The binder, a nanobody, covered a surface formed by a helix, neighbouring strands and their loops, where hydrophobic side chains lay between acidic and basic patches. The target was an Acinetobacter protein of the sensors of blue-light using FAD family, possibly a single domain of it.

Target sequence: MKIQSSYFGLVVLQEDETLVETLHSLQNLILNFSHTNHITGVFYYANLSFYHCIEGESDVVERLLFALNKLNKLGSITHINTIDDLNESLYSEWSMRYVKKESVIFGFFKERNIFRFTPLCLSKKDQKKLVDVIATQFTIAKKKTYKRGYKVRNLIL

Starting binder: QVQLVESGGGLVQPGGSLRLSCAASGSDADEFYTGWYRQAPGKQRELVAHISSDDDTYYADSVKGRFTISRDNAKNTVYLQMNSLKPEDTAVYYCNEGSVIPADDDTDEIKLGESWGQGTQVTVSS

Co-folded model of the target and the binder:
Amino acid sequence: MKIQSSYFGLVVLQEDETLVETLHSLQNLILNFSHTNHITGVFYYANLSFYHCIEGESDVVERLLFALNKLNKLGSITHINTIDDLNESLYSEWSMRYVKKESVIFGFFKERNIFRFTPLCLSKKDQKKLVDVIATQFTIAKKKTYKRGYKVRNLIL
Amino acid sequence: QVQLVESGGGLVQPGGSLRLSCAASGSDADEFYTGWYRQAPGKQRELVAHISSDDDTYYADSVKGRFTISRDNAKNTVYLQMNSLKPEDTAVYYCNEGSVIPADDDTDEIKLGESWGQGTQVTVSS
Repeated sequence: MKIQSSYFGLVVLQEDETLVETLHSLQNLILNFSHTNHITGVFYYANLSFYHCIEGESDVVERLLFALNKLNKLGSITHINTIDDLNESLYSEWSMRYVKKESVIFGFFKERNIFRFTPLCLSKKDQKKLVDVIATQFTIAKKKTYKRGYKVRNLIL
Repeated sequence: QVQLVESGGGLVQPGGSLRLSCAASGSDADEFYTGWYRQAPGKQRELVAHISSDDDTYYADSVKGRFTISRDNAKNTVYLQMNSLKPEDTAVYYCNEGSVIPADDDTDEIKLGESWGQGTQVTVSS
């Protein structure tokens, strides 16, 4: 059964590792796993915090989560939502992305007078709203790119 | 390929100040992160401070209030101002950078790989 599961949490730096080394370890594990097992999704990072959306077969998603737990570079992991019987993947591949201050994702925090990417500091209600905002924003961007088999060339203001 | 050059190290007395520079050149990719690390003889490398492309900062507890990290985007340079220096600040200081490229949404994709400078020696001795 294909699912989509989403999580918030923290990136944990070990004493002798750089941030880039830590993110690289996470990225390598997930990319290698995703290529072999048909996992798609997104890992949004900023401010030692993350949002991870994972799409794939349920047993494969569980195995990835287990491997991530053993890697021990993530902490305070909070499950937010799971969609069962997923008909169509939201993401075409897995990628790791930085949440810059100009993004719609960061705008969700600014609207609440929060000026750092801190999903774990949101109420449960606002965490679920943020997941919806993320999914909606990506769907809009995808439509701009893939409209009727053509690349949409321009910004829609 | 990004090249990083550290400068500004030297010998100072306790209570003195130094300003380290990390200058970047070579790559078209933007950075999302620049960090200062230090390594004393016989010790593990440790994070001192970092700054994001959005000017969010972090400081290790041992340097908080004494060190300040800042960015000059026009010069592609990140600075570490070190005040009230102590003998335990003696180390080789390295800068490290992570980079991004534009993604298909309004975020940036984190580019794999990291860049290091060769380090600059800071010695605090009376």

Nothing was measured in the laboratory; all structures and outcomes were computed. Each trial made its swaps in the incumbent, the best binder so far. Numbering is sequential along each chain and follows no antibody scheme.

## Trial 1: position 32

The swap p.Phe32Tyr added a hydroxyl to a CDR1 ring resting against target Leu23, Tyr45 and Tyr98. Computed binding went down sharply, and the binder could not be placed reliably. The largely hydrophobic site may have had no room for a polar tip.

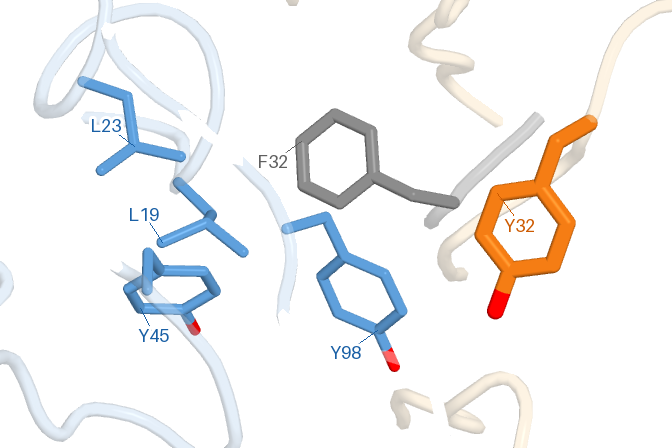
The swap p.Phe32Tyr overlaid on the earlier pose, with the old side chain gray, the new one orange and target Leu19, Leu23, Tyr45 and Tyr98 blue. These views use one predicted model apiece and draw its polar contacts as dashes; the text counts only contacts that most of the models share.

## Trial 2: positions 32 and 53

In p.Phe32Arg + p.Ser53Asn, the same ring was replaced along with a CDR2 serine that grazed target Tyr98. The predicted effect was strongly negative, with no dependable pose. This again suggested that polarity was unwelcome at position 32, although Asn53 may have contributed.

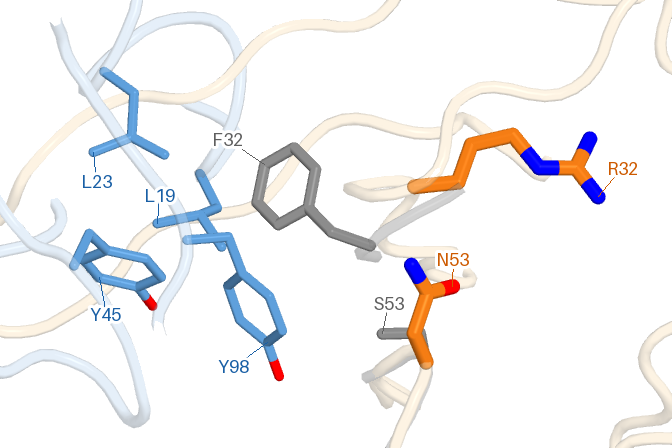
The swaps p.Phe32Arg + p.Ser53Asn on the earlier pose, near target Leu23, Tyr45 and Tyr98.

## Trial 3: position 109

The CDR3 glutamate replaced in p.Glu109Tyr had only brushed target Ser95, Met96 and Arg97. Computed binding went far down, and the placement became uncertain. Such light contacts did not explain the loss.

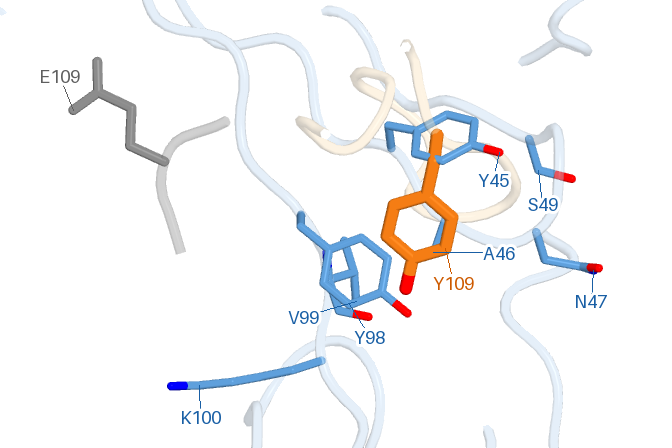
The swap p.Glu109Tyr on the earlier pose, with target Tyr45, Tyr98 and Lys100.

## Trial 4: positions 106 and 107

Before p.Asp106Leu + p.Thr107Tyr, the CDR3 aspartate touched target Ser103 and hydrogen-bonded to the Val104 backbone, while the threonine met target Tyr44. A large negative effect was predicted, and no trustworthy complex emerged. Either the lost hydrogen bond or the added bulk could have been responsible.

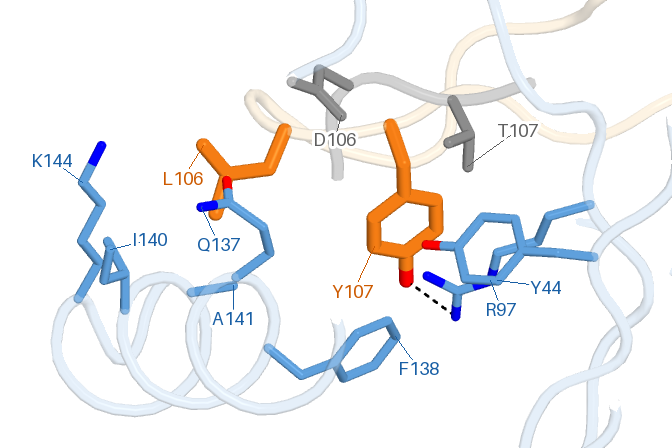
The swaps p.Asp106Leu + p.Thr107Tyr, with target Tyr44, Arg97 and Phe138.

## Trial 5: positions 106 and 112

The pair p.Asp106Ser + p.Leu112Asn shortened that aspartate and replaced a CDR3 leucine lying against target His24 and Gln27. Computed binding went down steeply. The pose was unresolved, but losing hydrophobic contact with the helix was one plausible cause.

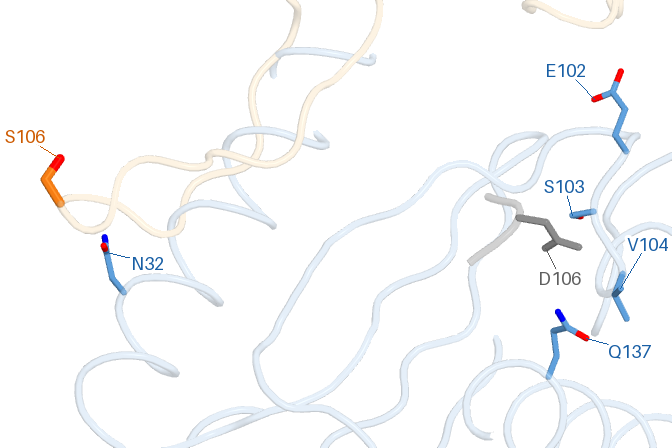
The swap p.Asp106Ser on the earlier pose, near target Glu102, Ser103 and Val104.

## Trial 6: position 96

At the base of CDR3, p.Asn96His enlarged a residue in light contact with target Thr18 and Val20. The predicted effect was negative. Histidine packed against both and hydrogen-bonded to Thr18, and binder Leu112 reached target Leu23, but binder Glu114 lost target Val20. The ring may have made its contacts at a neighbour's expense.

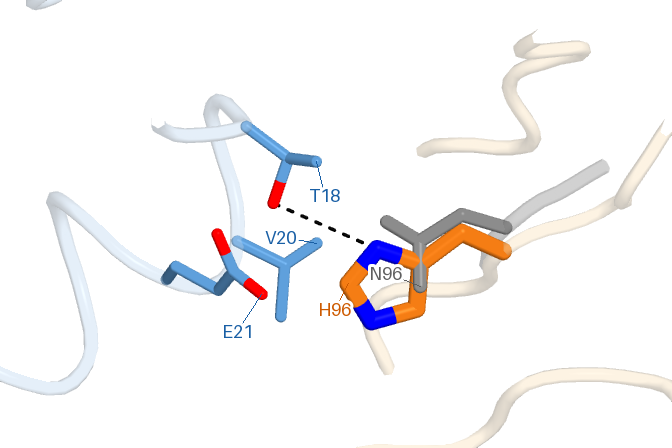
The swap p.Asn96His beside target Thr18, Val20 and Glu21.

## Trial 7: position 103

With p.Ala103Trp, a CDR3 methyl group against target Arg97 gave way to a large aromatic side chain. Computed binding went down heavily, leaving no credible pose. Tryptophan can stack on arginine, but this loop perhaps could not accommodate it.

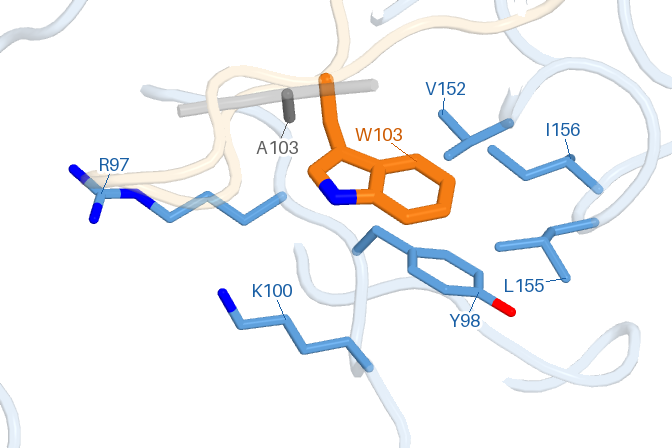
The swap p.Ala103Trp, with target Arg97, Tyr98 and Lys100.

## Trial 8: position 105

The swap p.Asp105Glu lengthened a CDR3 acid that hydrogen-bonded to target Tyr44 and formed a salt bridge with Arg97. Computed binding was essentially unchanged, and the incumbent stayed. Glutamate paired with target Lys144 instead, while the backbone of binder residues 104 to 106 bonded to target Lys100. Binder Ala103 and Ile110 lost packing against target Arg97 and Tyr45, respectively, so gains and losses may have cancelled.

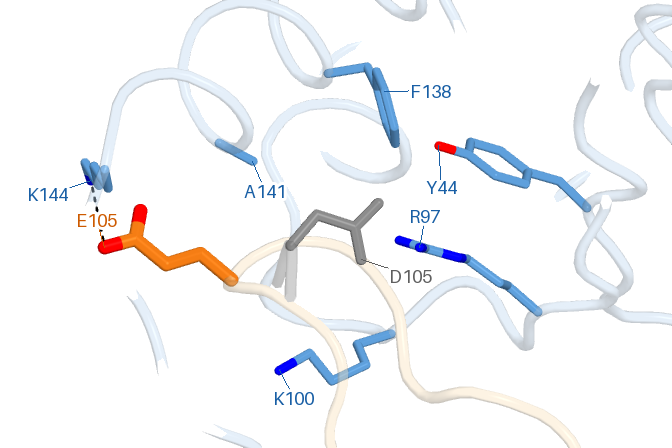
The swap p.Asp105Glu, with target Tyr44, Arg97, Lys100 and Lys144.

## Trial 9: position 108

The CDR3 aspartate in p.Asp108Pro had formed a salt bridge with target Lys100 and a backbone-to-backbone hydrogen bond with Tyr98. The predicted effect was severely negative, and the binder's position was indeterminate. Proline lacks both the charge and an amide hydrogen, and probably disrupted this strand-like pairing.

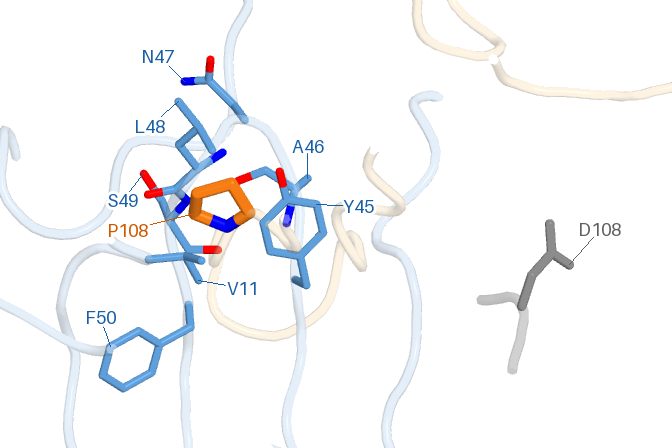
The swap p.Asp108Pro on the earlier pose, with target Tyr45, Ala46 and Asn47.

## Trial 10: positions 56 and 107

In p.Asp56Tyr + p.Thr107Tyr, tyrosines replaced a CDR2 acid paired with target Lys101 and the threonine against target Tyr44. Computed binding went far down, without a reliable pose. Tyr107, shared with trial 4, was a suspect, but so was the missing salt bridge.

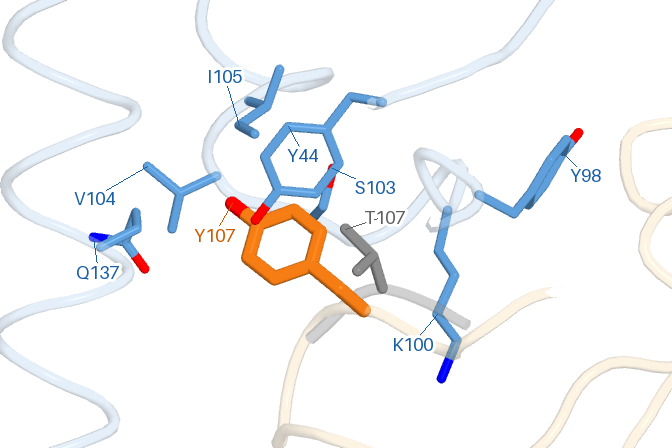
The swap p.Thr107Tyr, with target Tyr44, Tyr98 and Lys100.

## Trial 11: position 105

The swap p.Asp105Arg reversed the charge of the residue that engaged target Tyr44 and Arg97. Computed binding went up, and this variant became the incumbent. The backbone of binder residues 104 to 106 bonded to target Lys100, and binder Asp104 touched target Ala141. Glutamate had produced much the same gains and losses without benefit, and arginine formed no salt bridge, so the contacts left the improvement unexplained.

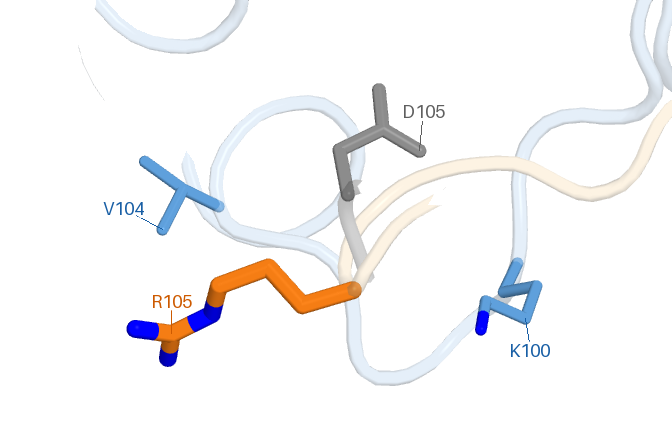
The swap p.Asp105Arg near target Lys100 and Val104, with the old binder overlaid on the new pose.

## Trial 12: positions 33 and 108

The pair p.Tyr33Gly + p.Asp108Ala removed a CDR1 ring, originally against target Leu19 and Val20, and the acid originally paired with target Lys100. The predicted effect was large and negative. No convincing pose remained; lost packing, lost charge or a looser CDR1 could each have contributed.

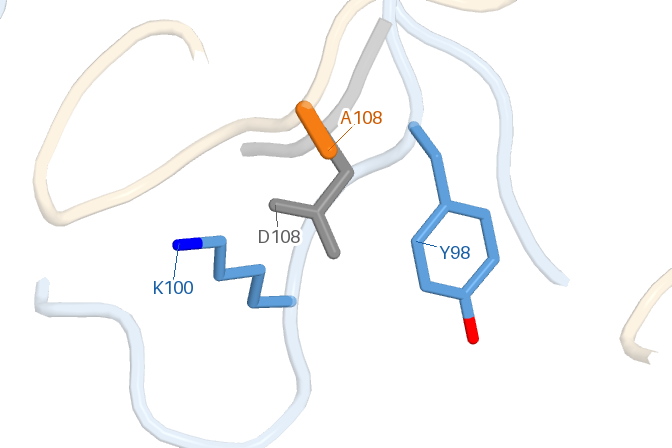
The swap p.Asp108Ala beside target Tyr98 and Lys100.

## Trial 13: positions 98 and 102

In CDR3, p.Gly98Glu + p.Pro102Ala changed residues that scarcely reached target Val20 and Gly149, respectively. Computed binding went up greatly, and both swaps joined Arg105 in the incumbent.

The pose shifted. Binder Glu98 packed along target Thr18, Leu19 and Val20, hydrogen-bonding to the threonine and to the backbone of the other two. A carboxylate suits the exposed amides at the start of a helix, and probably capped this one. Binder Ala102 settled against target Tyr98 and Lys100, perhaps helped by release from proline's constraint. In CDR1, Phe32 gave up its contacts, while Asp30 met target Tyr98 and Glu31 bonded to target Tyr45. Neither swap was tested alone, so the credit could not be divided.

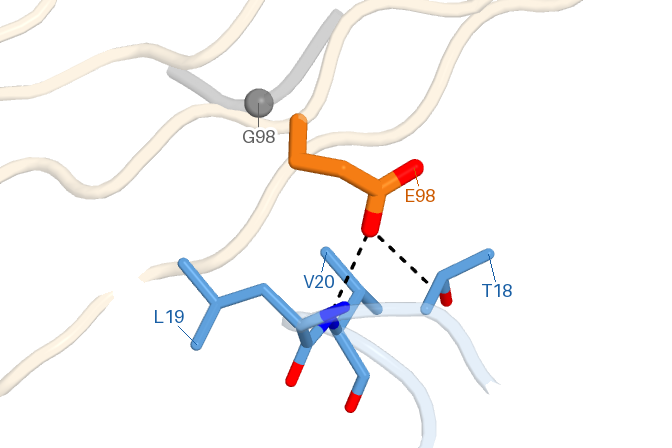
The swap p.Gly98Glu at target Thr18, Leu19 and Val20, with the old binder overlaid on the new pose.

## Trial 14: position 101

The swap p.Ile101Gly removed a CDR3 side chain with no persistent target contact. The predicted effect was about neutral, and the swap was not kept. Glycine skimmed target Tyr98; elsewhere, the binder gained packing against target Leu13 and Leu23 but lost a salt bridge to Lys101. The isoleucine apparently contributed little.

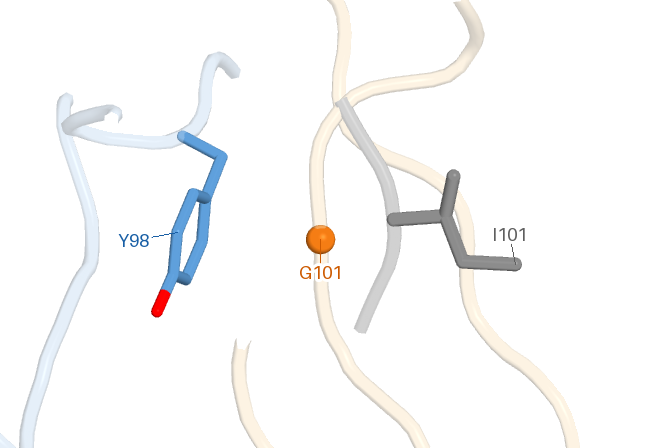
The swap p.Ile101Gly near target Tyr98.

## Trial 15: positions 107 and 110

Before p.Thr107Asp + p.Ile110Gln, the threonine's backbone bonded to target Arg97, while the isoleucine lay against target Tyr45, Met96, Arg97 and Tyr98 and paired with the Met96 backbone. Computed binding went down markedly. Asp107 made no lasting contact, and Gln110 retained only packing against target Met96 and Arg97. Losing a hydrophobic anchor seemed a likely cause, though it was not isolated.

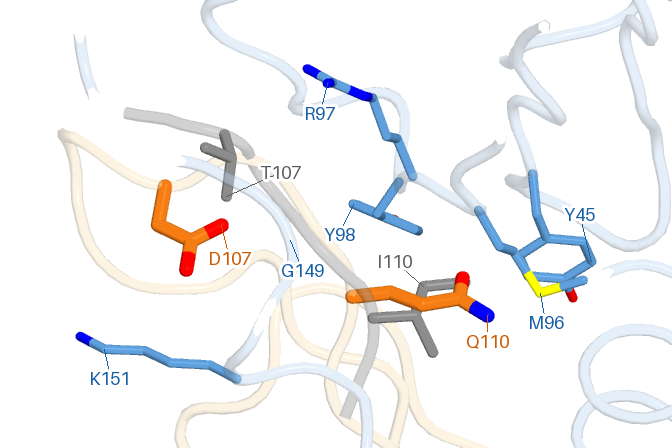
The swaps p.Thr107Asp + p.Ile110Gln, with target Tyr45, Met96, Arg97 and Tyr98.

## Trial 16: position 112

Made alone, p.Leu112Asn replaced the leucine now nestled against target Val20, Leu23 and His24. The predicted effect was strongly negative. Asparagine merely grazed His24, and binder Tyr37, Arg45 and Asp54 lost hydrogen bonds to the target. Because the two side chains are similar in size, the helix face probably required hydrophobicity.

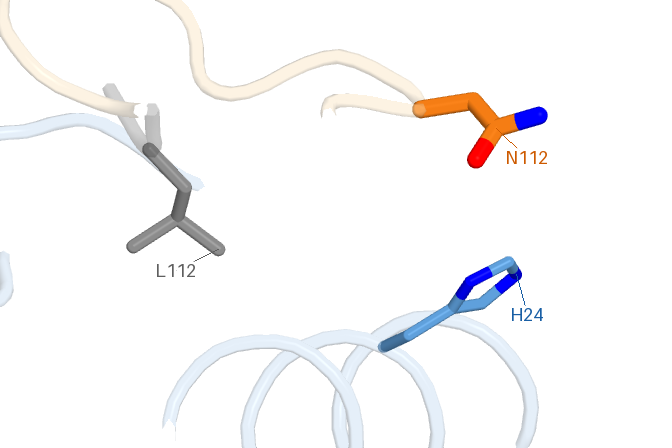
The swap p.Leu112Asn beside target His24, with the old binder overlaid on the new pose.

## Trial 17: position 113

The swap p.Gly113Ser added a small side chain where CDR3 lightly touched target Val20. Computed binding held about level, and the incumbent remained. Serine made the same faint contact, suggesting that it fitted but offered little.

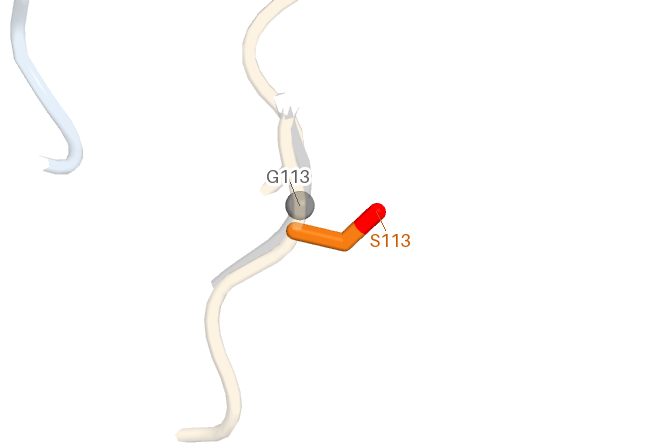
The swap p.Gly113Ser, with no target residue close enough to draw.

## What the predictions favored

The best design carried p.Gly98Glu + p.Pro102Ala + p.Asp105Arg. Its computed binding was far above that of the start, and its interface was modelled with confidence.

Final binder: QVQLVESGGGLVQPGGSLRLSCAASGSDADEFYTGWYRQAPGKQRELVAHISSDDDTYYADSVKGRFTISRDNAKNTVYLQMNSLKPEDTAVYYCNEESVIAADRDTDEIKLGESWGQGTQVTVSS

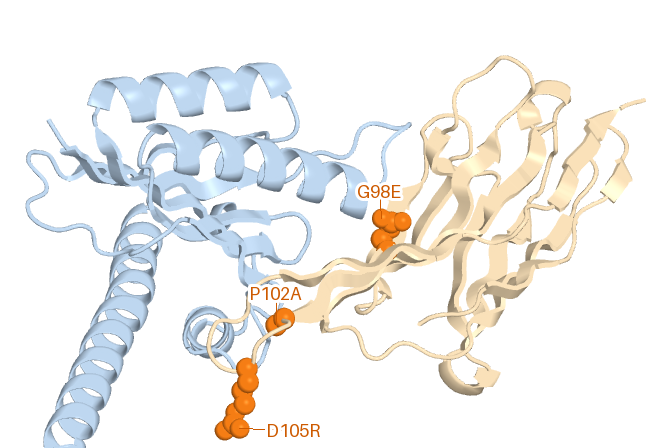
The final complex, with the target pale blue, the binder pale orange and the changed side chains as orange spheres.

The predictions favored a binder whose CDR3 spanned the target's helix and strand. At the helix, this meant hydrophobic Leu112 and acidic Glu98, the latter introduced together with small Ala102. At the strand, it meant hydrophobic Ile110 and backbone pairing from binder positions 108 and 110 to target Tyr98 and Met96. Arginine was preferred to either acid at binder position 105. Around this core, binder Glu31 engaged target Tyr45 and Tyr98, and binder Asp54 and Asp56 paired with target Arg116.

The predictions argued against a polar residue at binder position 112, proline at 108 and the larger rings tried at 96, 103 and 109. Phe32 accepted neither replacement in the starting pose, and changes at 106, 107 and 110 fared badly, though they were tested only in pairs. Positions 101 and 113 tolerated the small residues tried there.